Designing a minibinder for a MarR family transcriptional regulator from Burkholderiales

Target sequence: MKSEDENLPHSEFRLKDWRNARFVFLGNKLTLALAEMYEAEFDLSQTEWRIIAAVAEHAPMSAKDLAEFIVIDIFSITRATSALVKRGLLTRRVNQQDRRKIELRLSARGRKVYDQIVPVALAVERAVFSVLSKNESNQLDHILLKLEEHIGQLLTPDRSWKSFVADPKS

Starting binder: NEEVTREFEELLREMGRFAERLAEEAEERERRGRDASELRRDTRRAIRLRALVARIFEIFQEIQARQ

This is the structural model for those sequences.
Amino acid sequence: MKSEDENLPHSEFRLKDWRNARFVFLGNKLTLALAEMYEAEFDLSQTEWRIIAAVAEHAPMSAKDLAEFIVIDIFSITRATSALVKRGLLTRRVNQQDRRKIELRLSARGRKVYDQIVPVALAVERAVFSVLSKNESNQLDHILLKLEEHIGQLLTPDRSWKSFVADPKS
Amino acid sequence: NEEVTREFEELLREMGRFAERLAEEAEERERRGRDASELRRDTRRAIRLRALVARIFEIFQEIQARQ
């Protein structure tokens, strides 16, 4: 007899209807197609590819910068950056102004890898998002930017669920 | 449609030019009696990646044709 649970607020919860889960599921599907290619052609994990892409855009970067930018744990970043340096795809330099800070940059080989993956990534994106009308595509870009800005203000690295409870809004 | 088709064609041209430059560099090294095996591997990969993008474009066109 399950009818009593159906009357609770969470008993009507459907994972497929929850926006958080929908973004995650869609994101996973989008990355899977590209990941199959860069794993096969370049022997790169998803984390390694994201590091290469982040460093391509924002070098020099520390491991801390990468963990925050990609939103993954520092141990995963440290392992992946070390592997990429060993493979000659990243270079590592000590910051002259703060010798505890290690700066990461793409090597020439890393840049060539990035430049070969990007056209495939663009092709996948165009094929997937072409189902949207021009208006829908523009609206989507606007909505994504709006959400990104709001989340950035609401969910800072120093903020936790306790801060939402302990910090009453004005 | 026309904009998406144009973008795919531009990507394929750029990838093609990249593969051609690698092949030319490999030929120049070989003419000088130098090892070009890495460049030849890079060239083959570039050709495969272009073929992959061309395949993605073909699938996109098939889906559009069903509409």

Every structure and every change in binding described here comes from computation, not from measurement.

Step 1. What does Phe18Leu + Arg45Asn do to the starting binder? Phe18, in helix 1, rests against target Gln116, and Arg45, in helix 2, against target Glu41 and Phe42. Prediction: binding is greatly reduced, and the pair is dropped. The variant cannot be placed reliably on the target. Asparagine may lack arginine's reach and charge beside Glu41, but neither mutation is tested alone.

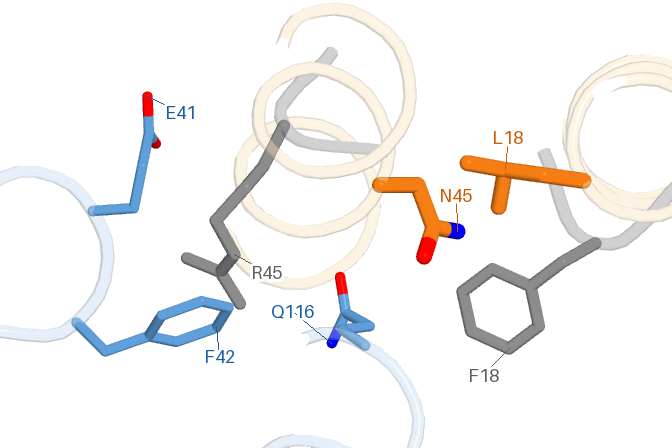
Arg45Asn and Phe18Leu, overlaid on the earlier pose near target Glu41, Phe42 and Gln116, with old side chains gray, new ones orange and target residues blue. In every panel, a dashed line is a polar contact in that particular model; the text follows the consensus of the predictions, so the two can differ.

Step 2. How does Glu3Lys + Arg45Phe + Val53Ala fare? Glu3 has no lasting contact, Arg45 meets target Glu41 and Phe42, and Val53, in helix 2, touches target Val120 and Ala123. Prediction: the set weakens binding sharply and is discarded. No dependable pose emerges. Position 45 again loses its positive charge, and alanine probably leaves a gap in the hydrophobic contact.

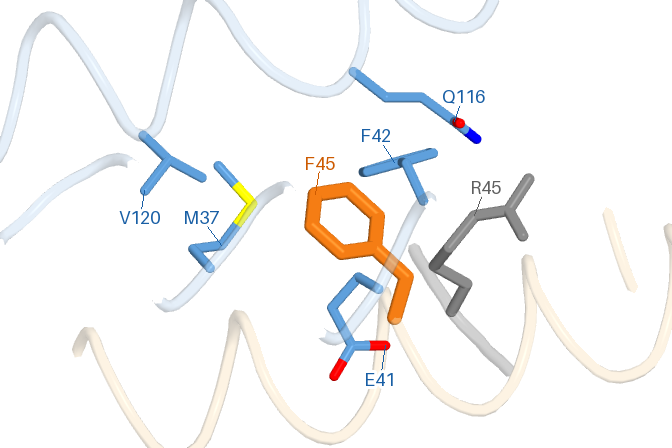
Arg45Phe beside target Met37, Glu41, Phe42, Gln116 and Val120.

Step 3. What follows from Val4Leu + Thr5Val + Phe60Tyr? Val4 grazes target Arg126 and Ser130, Thr5 has no regular partner, and Phe60, late in helix 2, lies against target Ser130. Prediction: binding is essentially unchanged, so the starting design stays. Leu4 reaches Arg126, Val5 remains uninvolved and Tyr60 keeps the Ser130 contact. This edge of the interface seems to tolerate similar side chains.

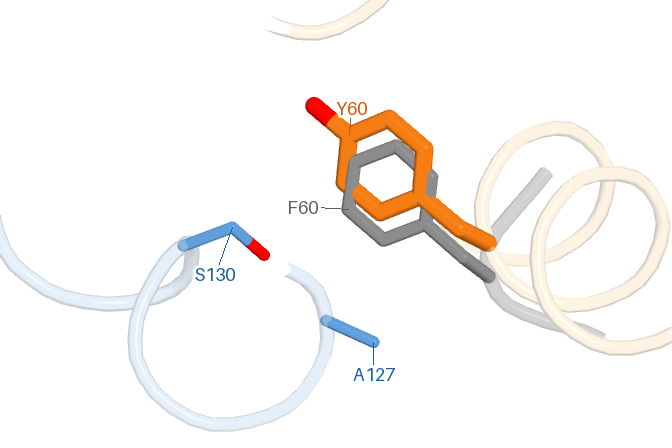
Phe60Tyr near target Ala127 and Ser130.

Step 4. What is the effect of Glu7Asp + Val53Leu + Ile56Val + Phe60Val? Glu7, in helix 1, forms a salt bridge with target Arg126. Val53 touches target Val120 and Ala123, Ile56 also meets Ala123, and Phe60 meets Ser130. Prediction: binding is reduced, and the set is left behind. The binder's placement becomes uncertain. Aspartate may be too short for the bridge, and the resized hydrophobic residues may fit less closely.

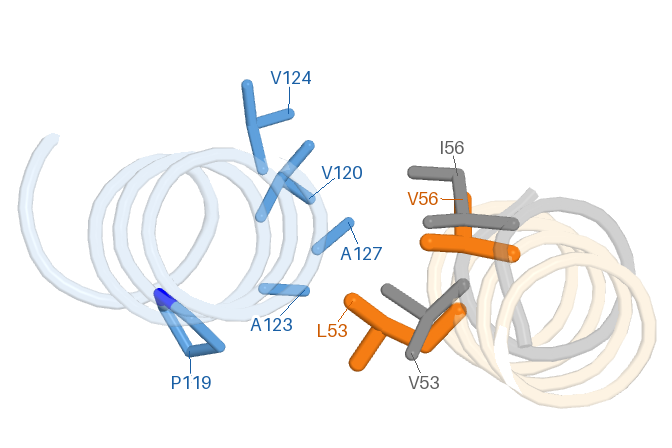
Val53Leu and Ile56Val facing target Pro119, Val120, Ala123, Val124 and Ala127.

Step 5. What about Glu7Asn + Arg48Tyr + Leu49Glu + Ile56Val? Glu7 and Arg48 pair with target Arg126 and Glu41, respectively, and Ile56 touches target Ala123. Leu49 sits centrally, among target Met37, Glu41, Phe42, Gln116 and Val120. Prediction: these mutations weaken binding and are not kept. There is no trustworthy pose. Likely costs are the removal of both salt bridges and a negative charge pushed into a largely nonpolar site.

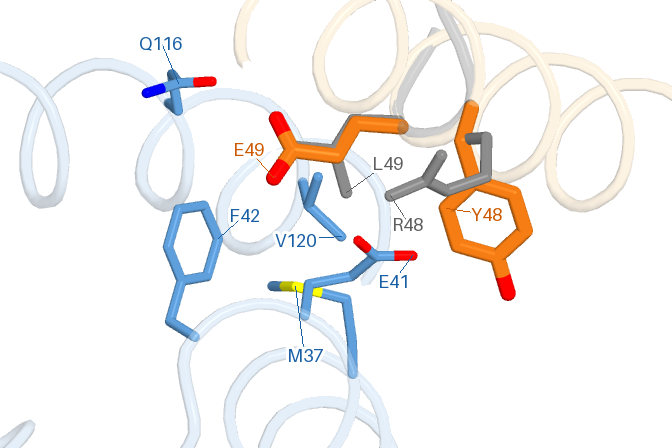
Leu49Glu and Arg48Tyr, overlaid on the earlier pose near target Met37, Glu41, Phe42, Gln116 and Val120.

Step 6. How does the binder respond to Glu7Gln + Phe60Tyr? Glu7 pairs with target Arg126, while Phe60 touches target Ser130. Prediction: binding is greatly reduced, and the starting design stands. The model finds no settled arrangement. Since Tyr60 is tolerated in step 3, suspicion falls on Gln7, which has glutamate's length without its charge.

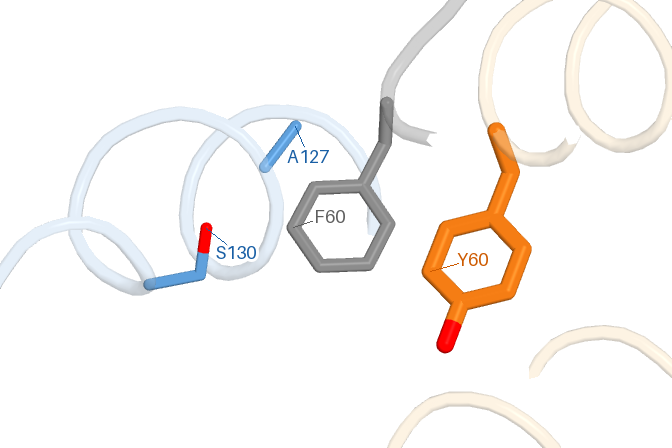
Phe60Tyr, overlaid on the earlier pose near target Ala127 and Ser130.

Step 7. What does Phe18Arg + Glu20Ala bring? Phe18 leans on target Gln116, and Glu20, also in helix 1, has no stable contact. Prediction: binding is about the same, and the pair is not adopted. Arg18 only brushes target Lys112 and Gln116, Ala20 stays clear, and binder Glu38 loses its salt bridge with target Arg109. A ring at position 18 appears dispensable.

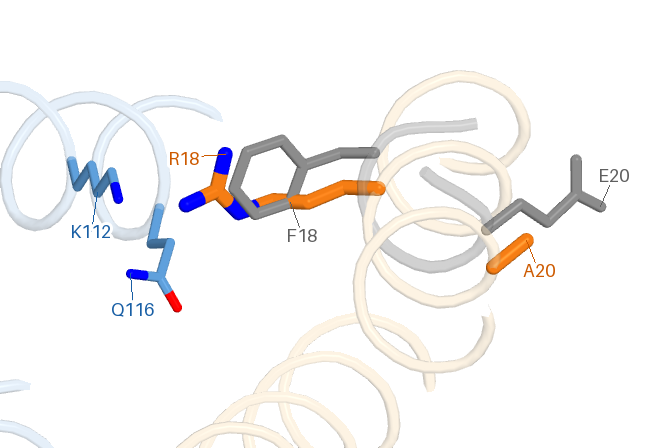
Phe18Arg and Glu20Ala, with target Lys112 and Gln116.

Step 8. What happens with Leu11Tyr + Leu52Asn? Leu11, in helix 1, fits against target Pro119, Leu122 and Ala123, and Leu52, in helix 2, against target Met37. Prediction: binding is reduced, so both leucines stay. The complex is not modelled with confidence. Tyrosine may crowd its site, and polar asparagine is probably a poor partner for methionine.

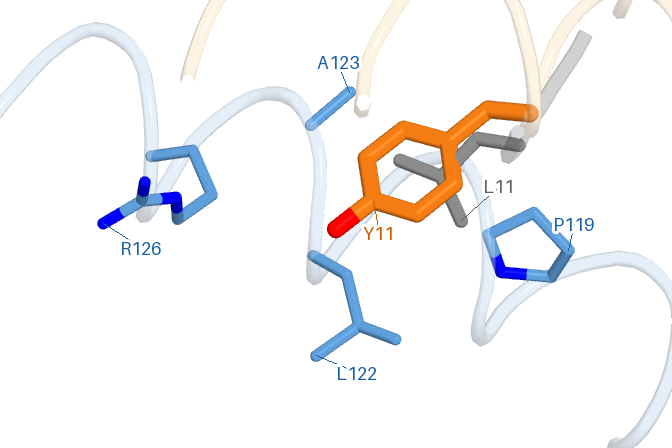
Leu11Tyr beside target Pro119, Leu122, Ala123 and Arg126.

Step 9. What comes of Leu22Tyr + Asp42Phe + Phe60Tyr? Leu22, in helix 1, has no consistent contact, Asp42, in helix 2, just reaches target Gln116, and Phe60 touches target Ser130. Prediction: binding is improved, making this the best design so far. Tyr22 lies against target Lys112 and Gln116. The binder's new Phe42 covers target Arg109, Lys112, Val113 and Gln116, with a hydrogen bond from its backbone to Gln116. Tyr60 stays on Ser130. Elsewhere, binder Val4 gains Arg126, Arg45 gains Gln116, Phe18 shifts from Gln116 to Asp115, and Ile56 leaves Ala123. The rings at 22 and 42 plausibly help by burying Val113 and the carbon stems of the polar side chains, though their shares cannot be separated.

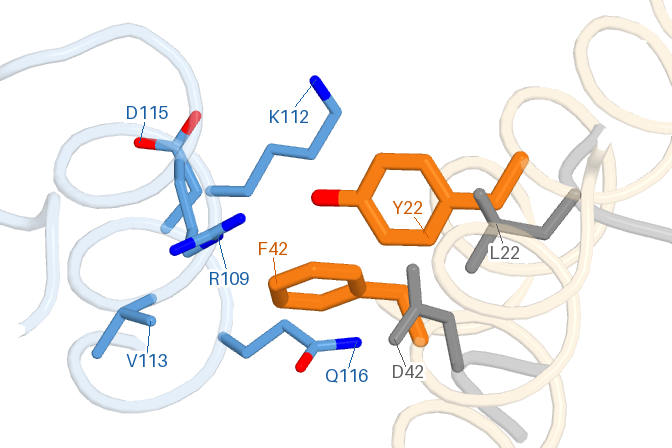
Asp42Phe and Leu22Tyr with target Arg109, Lys112, Val113, Asp115 and Gln116.

Step 10. How does Glu7Lys + Arg48Gly affect this new design? Glu7 bridges to target Arg126, and Arg48 to target Glu41. Prediction: the pair weakens binding and is set aside. Lys7 still touches Arg126, but now like charges meet, and Gly48 makes no lasting contact. Binder Val4 also loses Arg126, and Leu49 loses Glu41. The missing salt bridges are the likely cause, and glycine may loosen the helix.

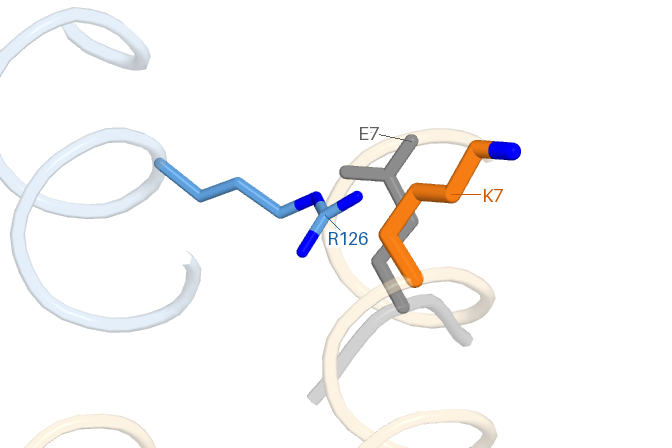
Glu7Lys next to target Arg126.

Step 11. What does Glu7Met + Leu11Ile + Leu49Val do? Glu7 pairs with target Arg126, Leu11 meets target Pro119, Leu122 and Ala123, and Leu49 fills the site around target Met37, Phe42 and Val120. Prediction: binding falls steeply, and the set is dropped. No reliable pose results. Methionine cannot form the salt bridge, and side chains that branch near the backbone may fill the leucine sites poorly.

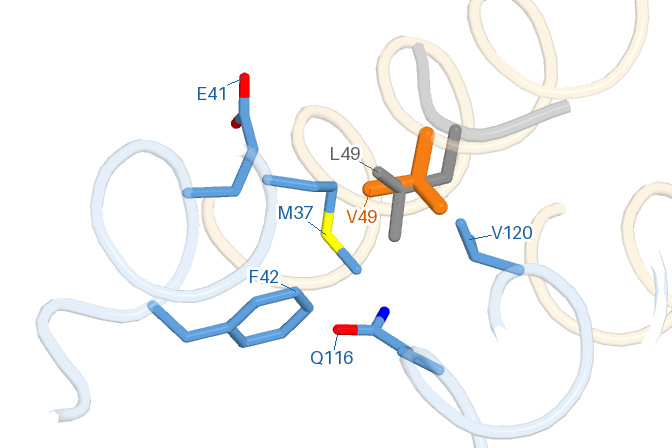
Leu49Val among target Met37, Glu41, Phe42, Gln116 and Val120.

Step 12. How does Glu7Asp + Phe8Tyr + Glu38Lys + Arg48Ser turn out? Glu7, Glu38 and Arg48 form salt bridges with target Arg126, Arg109 and Glu41, respectively. Phe8, in helix 1, covers target Ala123, Arg126 and Ala127. Prediction: binding is greatly reduced, and nothing is carried forward. The binding mode is unresolved. Shortening, reversing or removing these charges probably hurts, and tyrosine's hydroxyl may sit badly beside the alanines.

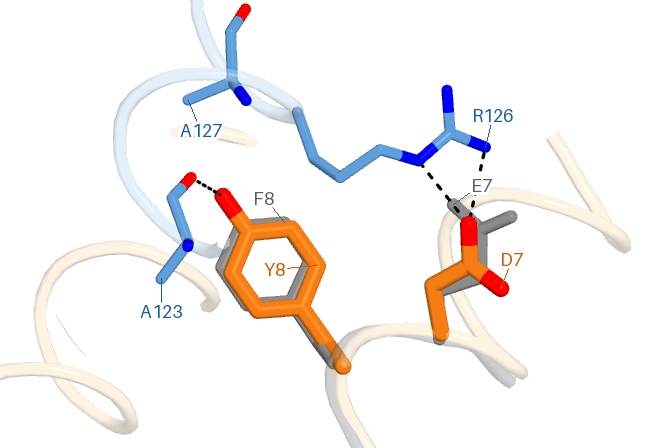
Phe8Tyr and Glu7Asp near target Ala123, Arg126 and Ala127.

Step 13. What about Phe42Tyr + Leu52Ile? Binder Phe42 spans target Arg109, Lys112, Val113 and Gln116, and Leu52 touches target Met37. Prediction: binding is reduced, so the step 9 design remains. Tyr42 retains only the Lys112 contact and the backbone hydrogen bond to Gln116, while Ile52 leaves Met37. Binder Glu3 gains a salt bridge with target Lys134, and Val4 loses Arg126. Diminished packing at both mutated positions may explain the decline.

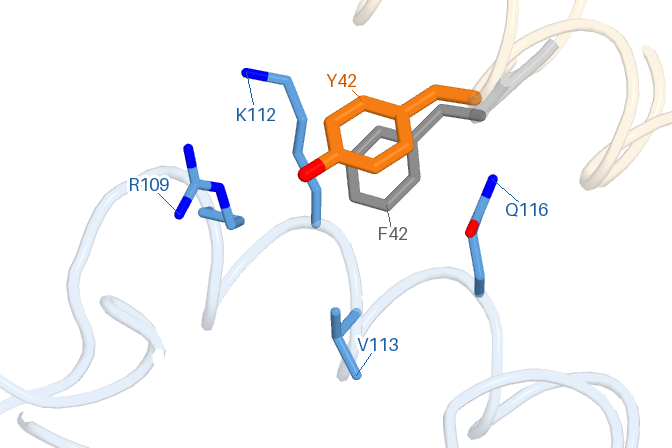
Phe42Tyr with target Arg109, Lys112, Val113 and Gln116.

Step 14. What results from Phe8Ile + Phe42Gln + Leu52Val? Phe8 covers target Ala123, Arg126 and Ala127, binder Phe42 occupies the patch around target Val113, and Leu52 meets target Met37. Prediction: the set weakens binding severely and is discarded. The binder has no well-defined position. Removing both rings and shortening Leu52 probably sacrifices too much hydrophobic surface.

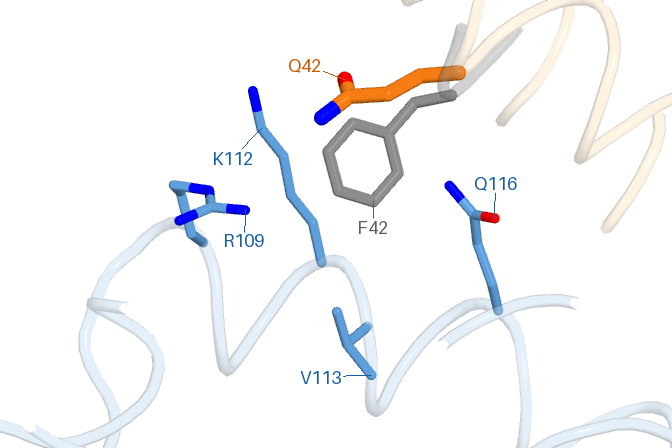
Phe42Gln with target Arg109, Lys112, Val113 and Gln116.

Step 15. What is the effect of Phe18Leu + Ala46Arg? Phe18 now touches target Asp115, and Ala46, in helix 2, skims target Gln116. Prediction: binding is greatly reduced, and the pair is not kept. No convincing pose is found. Arginine may be too bulky for the space by Gln116, although this step alone cannot distinguish the two mutations.

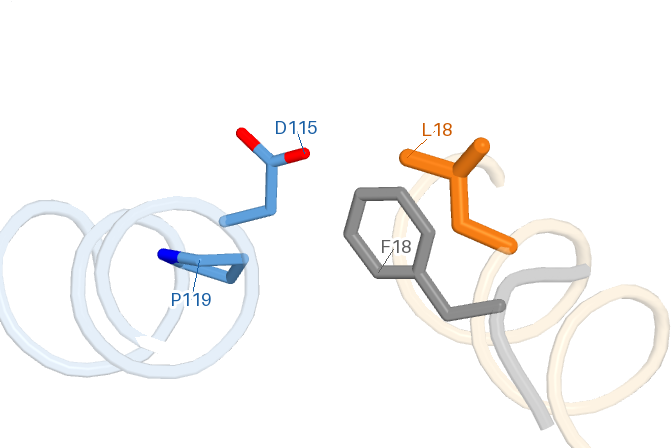
Phe18Leu, overlaid on the earlier pose near target Asp115 and Pro119.

Step 16. How does Val4Ile + Phe18Leu fare? Val4 contacts target Arg126 and Ser130, and Phe18 contacts target Asp115. Prediction: binding is improved, and both mutations join the best design so far. Ile4 touches only Ser130, while Leu18 reaches both Asp115 and Gln116. Leucine may fit more easily here, but the contacts do not clearly explain the gain. Its acceptance points to Asn45 and Arg46 as the likelier problems in steps 1 and 15.

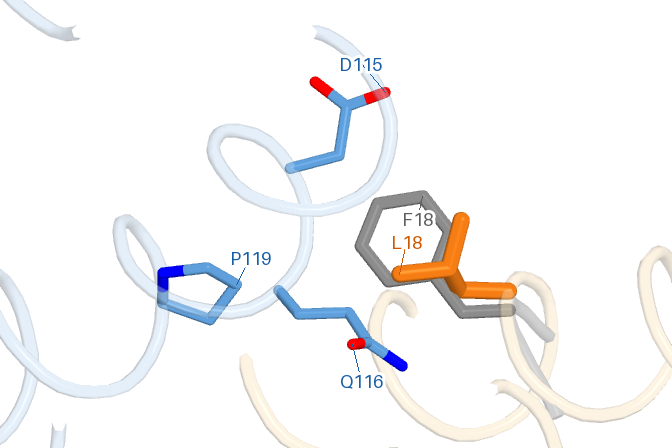
Phe18Leu beside target Asp115, Gln116 and Pro119.

Step 17. What does Glu24Arg + Ala36Gly + Ala46Ser + Ile63Arg do? Ala46 lightly touches target Gln116. Glu24 in helix 1, Ala36 in the loop and Ile63 in helix 2 have no persistent target contacts. Prediction: the set strengthens binding and is carried forward. Ser46 forms a hydrogen bond with Gln116, while the other three stay off the interface. A small hydroxyl side chain seems to suit a space where arginine may not fit, though the distant mutations could contribute indirectly.

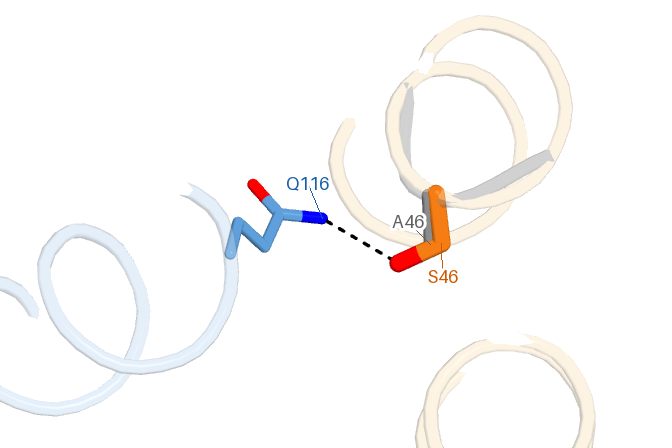
Ala46Ser next to target Gln116.

The best design overall combines steps 9, 16 and 17. Its predicted binding is greatly improved over the start, and its interface is modelled with confidence.

Final binder: NEEITREFEELLREMGRLAERYAREAEERERRGRDGSELRRFTRRSIRLRALVARIFEIYQERQARQ

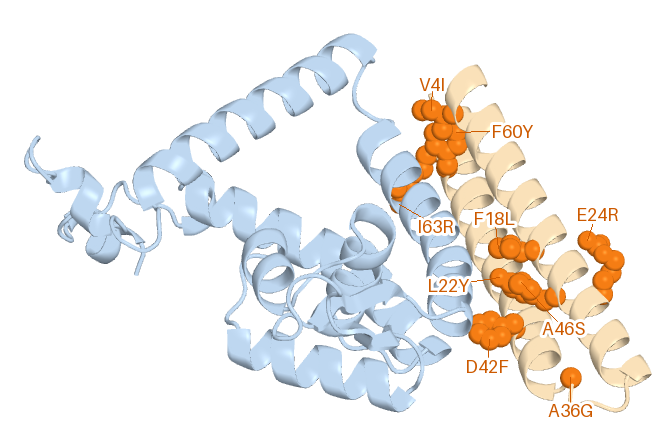
The final complex, with the target pale blue, the binder pale orange and side chains that differ from the start as orange spheres.

What does this target want from a binder? Because mutations always come in groups, preferences at single positions are inferences. The predictions favor a hydrophobic core of binder Phe8, Leu11, Met15, Leu49 and Val53, set against target Pro119, Val120, Leu122 and Ala123, with Leu49 also reaching target Met37 and Phe42. They favor extending this with aromatic rings at binder positions 22 and 42, over target Lys112 and Gln116, together with leucine at 18 and a small hydrogen-bonding serine at 46.

Around that core, the predictions favor complementary charges: binder Glu7 for target Arg126, Glu38 for target Arg109, and Arg45 and Arg48 for target Glu41. Binder positions 4 and 60, near target Ser130, appear more forgiving. They disfavor replacing Glu7, even with aspartate or glutamine, removing either of those arginines, reshaping the leucines at 11, 49 and 52, adding polar groups at 42 or 49, and placing a bulky residue at 46.